# Editing an antibody Fv against phosphonoacetate hydrolase

The target was phosphonoacetate hydrolase from Pseudomonadota: MPDADSSRQIRDSAGNVLQDGDTVTVIKDLKVKGSSFVVKIGTKVKNIRLVEGDHDIDCKIDGFGAMSLKSEFVRKVQD

The starting Fv, numbered sequentially along each chain: VH: QVQLVESGGGLIQPGGSLRLSCAVSGFSFSDYAMTWVRQAPGKGLEWVSVIDWNGDTYYADSVVGRFTISRDNSKNTLYLQMNSLRAEDTAVYYCASLYFDPDSNRAKLYWGQGTLVTVSS VL: DIQMTQSPSTLSASVGDRVTITCRASQSYDVVVAWYQQKPGKAPKLLIYDTDSLESGVPSRFSGSGSGTEFTLTISSLQPDDFATYYCQQGTYRGILTFGQGTKVDIK

All structures and binding changes here were predicted by a model's assessment of each variant's interface, and none was measured.

## The two sides of the site

The first step made R to I at VH position 106 and G to S at VL position 91. The arginine had rested against target K33 and G34, while the glycine backbone hydrogen-bonded to target S36. The modelled interface deteriorated, so the starting design remained the parent sequence. Isoleucine kept only K33, and serine merely grazed S36. The lost hydrogen bonds probably mattered, though either edit could have been responsible.

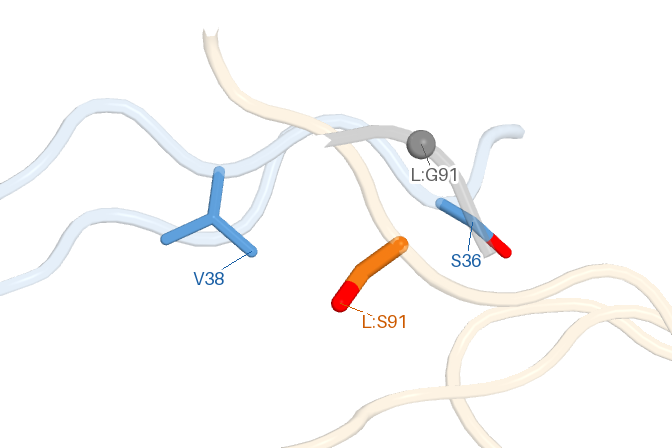
G to S at VL position 91 near target S36 and V38, with the old residue gray, the new orange and the target blue. The close-ups each come from a single predicted structure, whose polar contacts are dashed; the text follows the consensus of the predictions, so the two can differ.

Next came D to T at VH position 31 and Y to W at VH position 32. The aspartate had formed a salt bridge with target K60, the tyrosine lay along target F64 to A66, and both hydrogen-bonded to the A66 backbone. The pair was computed to be strongly unfavorable, leaving no reliable pose. Losing the charge pair or crowding the strand with a larger ring could explain it.

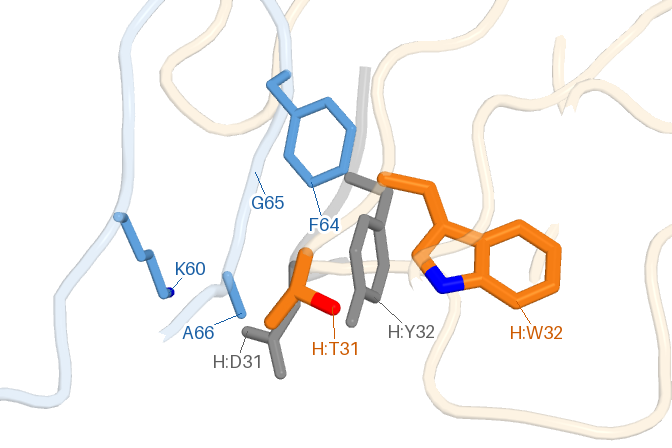
VH T31 and W32, overlaid on the parent pose, beside target K60 and F64 to A66.

F to P at VH position 100 was paired with T to H at VL position 92. Phenylalanine had contacted target F64 and M67; threonine brushed target F37. The modelled interface deteriorated. Histidine stayed marginal, while proline lost M67. VH L98 gained target S35, but VH Y32 lost its hydrogen bond. Removing an aromatic ring from the hydrophobic patch was the likelier cost.

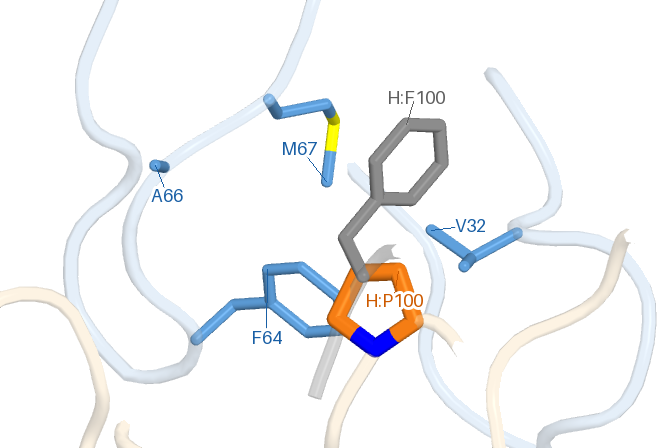
F to P at VH position 100, with target F64 and M67.

The following step combined D to N at VH position 52 with G to A at VL position 91, the partner of target S36. The aspartate had hydrogen-bonded to the target G63 backbone, close to the like charge of target D62. This was computed to be very unfavorable, and the Fv could not be placed confidently. Any relief of repulsion apparently failed to compensate for disturbing these sites.

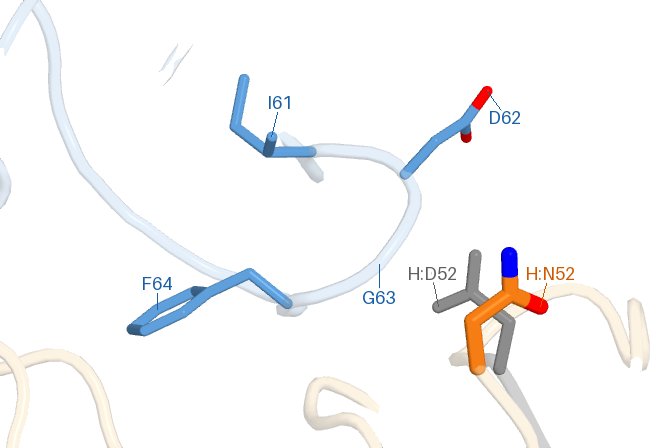
D to N at VH position 52, overlaid on the parent pose near target D62 and G63.

Four edits then came together: in VH, D to N at position 56 and R to I at position 106; in VL, G to I at position 91 and R to S at position 94. D56 had no steady contact, R106 met target K33 and G34, G91 bonded to target S36, and R94 skimmed target D62 and G63. The modelled interface deteriorated sharply. Without a dependable pose the cause stayed unclear, although both positions from the first step were involved.

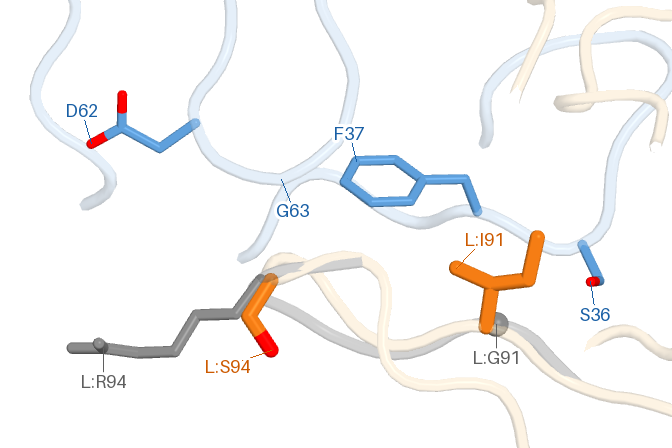
VL I91 and S94, overlaid on the parent pose, with target S36, F37, D62 and G63.

## Around target F64 and H55

F to Y at VH position 100, over target F64 and M67, came with V to L at VL position 33, which lightly touched target S36. The modelled interface improved, and both edits entered the parent sequence. Tyrosine kept the old contacts and reached target S68, whereas leucine made no steady contact. The gain plausibly came from extending the ring with a hydroxyl toward the patch's polar edge.

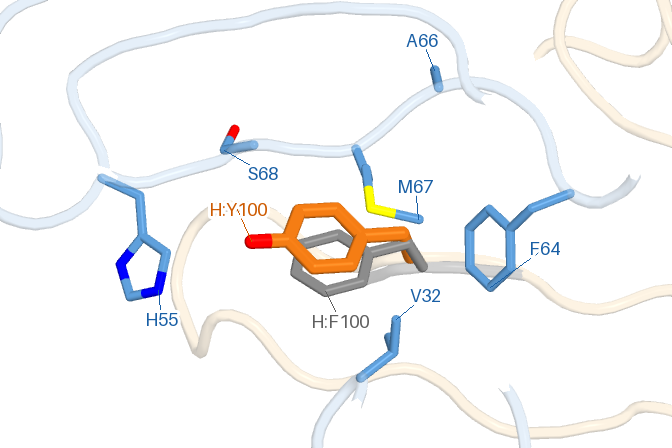
F to Y at VH position 100, with target F64, M67 and S68.

The next edits were Y to F at VH position 32, along target F64 to A66, and Y to H at VL position 49, against target G34. The modelled interface was essentially unchanged, and neither was kept. Both rings retained their packing, though phenylalanine lost the A66 hydrogen bond. VL T92 gained target F37 as VH W53 lost packing against target I61. At VH position 32, the ring seemed to matter more than the hydroxyl.

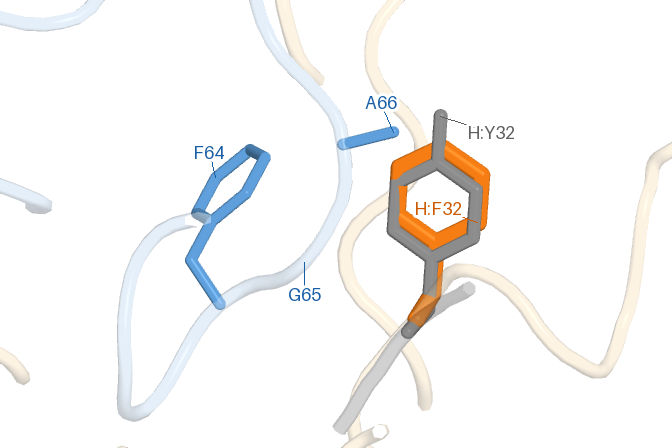
Y to F at VH position 32, along target F64, G65 and A66.

A step confined to VH made D to Y at position 31, D to R at position 52, N to G at position 105 and K to S at position 108. The aspartates had engaged target K60 and G63, N105 hydrogen-bonded to target H55, and K108 grazed target G34. The set was computed to be highly unfavorable and yielded no trustworthy pose, perhaps because several polar anchors changed at once.

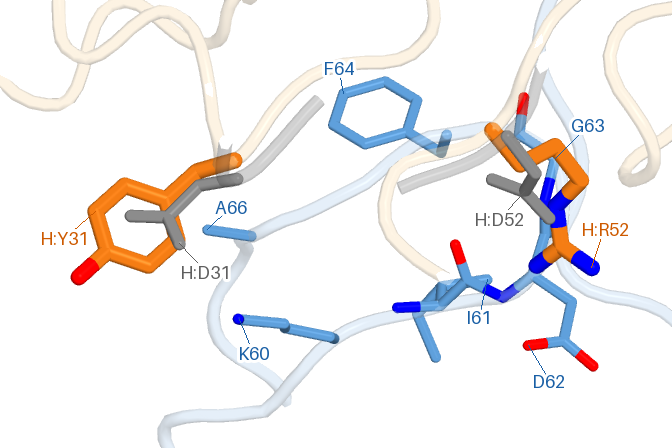
VH Y31 and R52, overlaid on the parent pose, near target K60, D62 and G63.

N to A at VH position 105, the partner of target H55, accompanied V to D at VL position 31, which had no steady contact. Computed to be favorable, both were carried forward. Alanine only brushed target K33 and H55, the aspartate found no partner, and VH R106 now sat near the like charge of target K33. These contacts did not explain the gain.

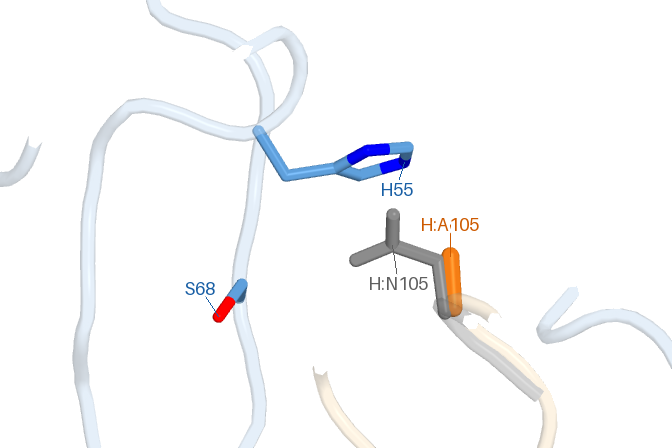
N to A at VH position 105, near target H55 and S68.

## Between the target's two loops

A to R at VH position 107 came with V to I at VL position 32. Alanine had touched target F64 and paired its backbone with that of target K33; valine contacted target K31, S36 and V38. The modelled interface deteriorated greatly, with no credible pose. A long, charged arginine probably fitted poorly against F64, although the edits were not separated.

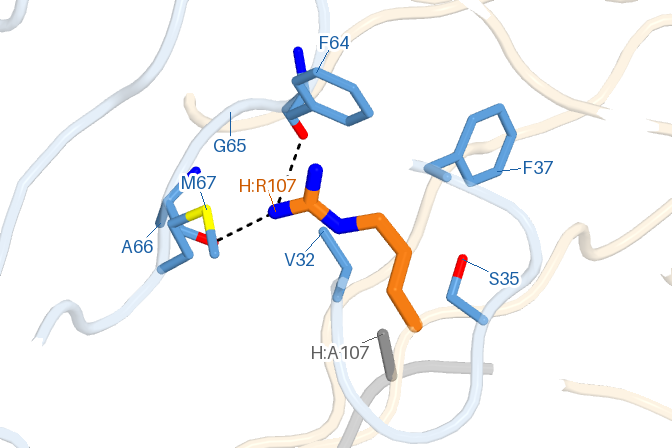
A to R at VH position 107, among target V32, F37, F64 and M67.

Then came D to E at VH position 52, which bonded to target G63, and Q to R at VL position 89, by now barely reaching target S36. This step was computed to be strongly unfavorable, and placement became uncertain. Glutamate preserved the charge, so its extra length or the new arginine may have been the problem.

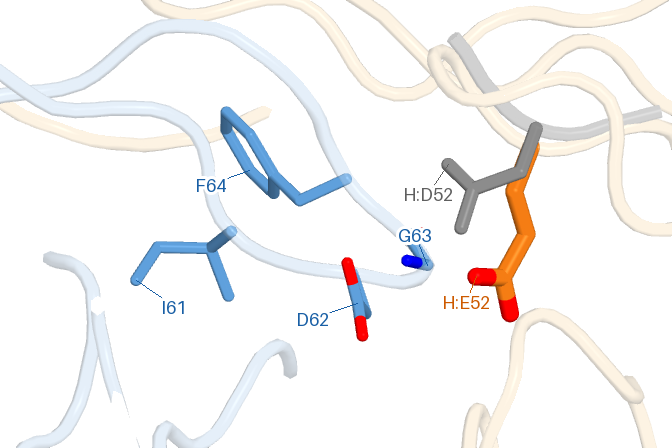
D to E at VH position 52, overlaid on the parent pose near target D62 and G63.

Another step made L to V at position 98, Y to P at position 100 and A to V at position 107 in VH, plus R to Y at VL position 94. All three VH residues had contacted target F64; the arginine skimmed target D62 and G63. The modelled interface deteriorated severely. No reliable pose emerged, plausibly because the hydrophobic cradle around F64 had been reshaped.

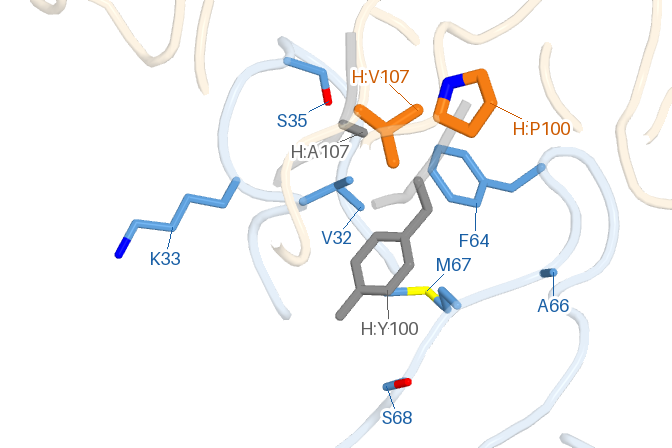
VH V107 and P100, with target K33, F64, M67 and S68.

Next were M to V at position 34 and P to K at position 102 in VH, with V to S at position 32 and G to I at position 91 in VL. Neither VH residue had a steady contact. VL V32 lay against target K31, S36 and V38, and G91 by now only grazed S36. The modelled interface improved, and all four joined the parent sequence.

VH K102 formed a salt bridge with target D58, VL S32 hydrogen-bonded to the target S36 backbone, and VL I91 met target F37; VH V34 stayed out of contact. VH Y100 also gained target V32. Any of these contacts could have helped. I91 had earlier appeared in an unfavorable set, so context probably mattered: here the glycine's hydrogen bonds were already gone, and the smaller S32 may have made room.

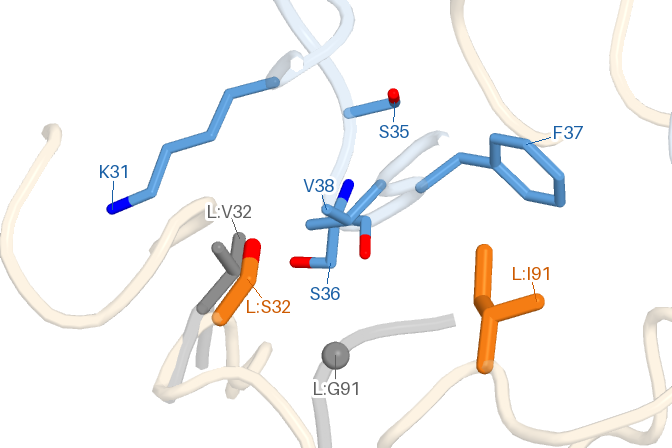
VL S32 and I91, beside target S36, F37 and V38.

## The charged edges

D to N at position 52 and R to Y at position 106 in VH were combined with Y to V at position 29 and R to S at position 94 in VL. The old residues had, respectively, bonded to target G63, touched target K33, engaged target K40 and brushed G63. The result was computed to be very unfavorable. Y106 contacted target K33 and G34, but the other three made no steady contact, and VH Y32 and L98 lost target F64 and F37, respectively. That suggested a shift of the whole Fv.

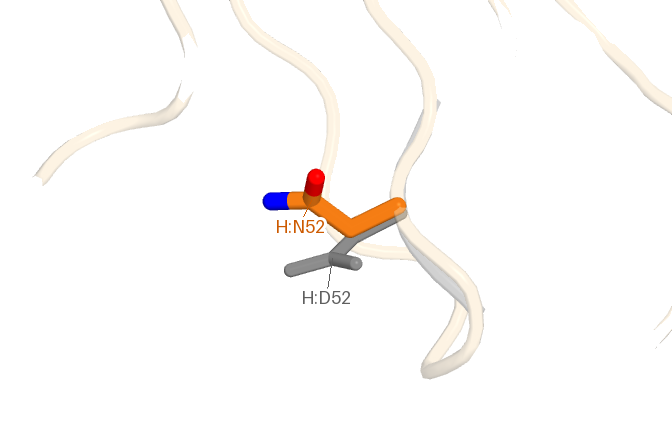
D to N at VH position 52, with the parent laid onto the new pose and no target residue near enough to draw.

D to L at VH position 52, the partner of target G63, was then paired with R to S at VL position 94, which grazed that glycine. The modelled interface deteriorated. Leucine lay against target D62 and G63 without the hydrogen bond, and serine stayed peripheral. VL Y93 gained a backbone bond to G63, but VH L98 lost target F37. Packing apparently could not replace aspartate's particular polar fit.

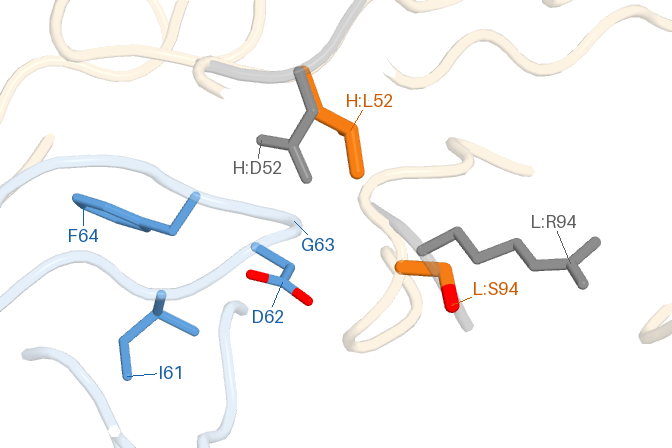
VH L52 and VL S94, near target D62 and G63.

In VL, Y to Q at position 29 came with D to Q at position 50. Tyrosine had engaged target K40; aspartate formed a salt bridge with target K31 and a backbone bond to target S36. The step was computed to be roughly neutral and was not retained. Q29 lost contact, while Q50 touched K31 and bonded to the target V32 backbone. New contacts from VL Y49 to target K33 and VL Q89 to target S36 may have offset the losses.

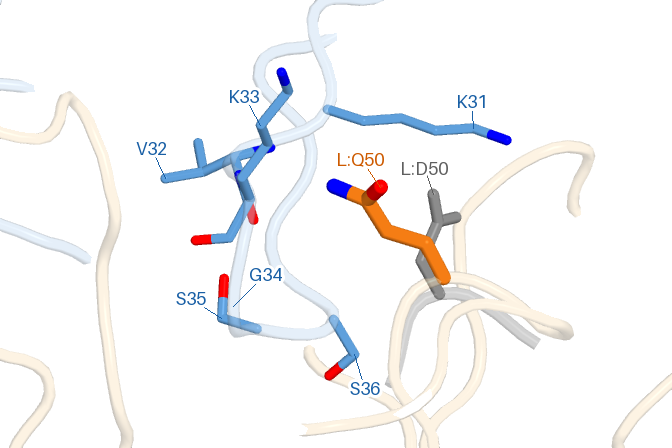
D to Q at VL position 50, beside target K31 to S36.

## The whole interface

The best design came from the thirteenth step and was predicted to bind far better than the start: VH: QVQLVESGGGLIQPGGSLRLSCAVSGFSFSDYAVTWVRQAPGKGLEWVSVIDWNGDTYYADSVVGRFTISRDNSKNTLYLQMNSLRAEDTAVYYCASLYYDKDSARAKLYWGQGTLVTVSS VL: DIQMTQSPSTLSASVGDRVTITCRASQSYDDSLAWYQQKPGKAPKLLIYDTDSLESGVPSRFSGSGSGTEFTLTISSLQPDDFATYYCQQITYRGILTFGQGTKVDIK

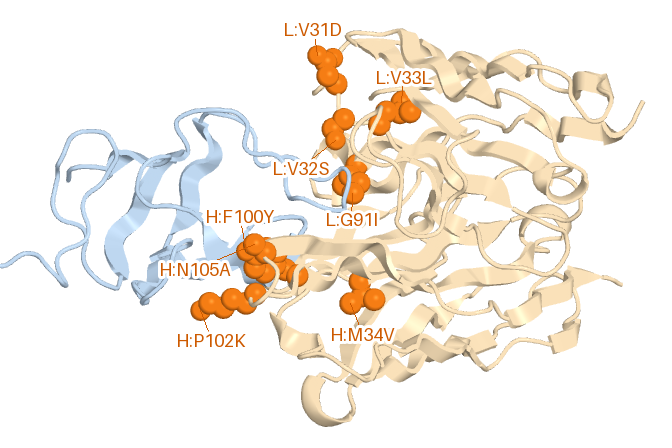
The final complex, with the target pale blue, the binder pale orange and side chains changed from the start as orange spheres.

The predictions favored a hydrophobic cradle for target F64: VH L98, aromatic rings at VH positions 32 and 100, and small alanines at VH positions 33 and 107. Alongside it, they favored VH D31 and W53 against target K60, and VH D52 at target G63 despite the neighboring negative charge. VH K102 opposite target D58, a small polar VL S32 at target S36 and a hydrophobic VL I91 against target F37 were favored as a group.

They argued against proline at VH position 100, bulk at VH position 107, and replacing VH D31 or D52. Those edits were always tried with others, so each warning remained an inference, best supported at D52.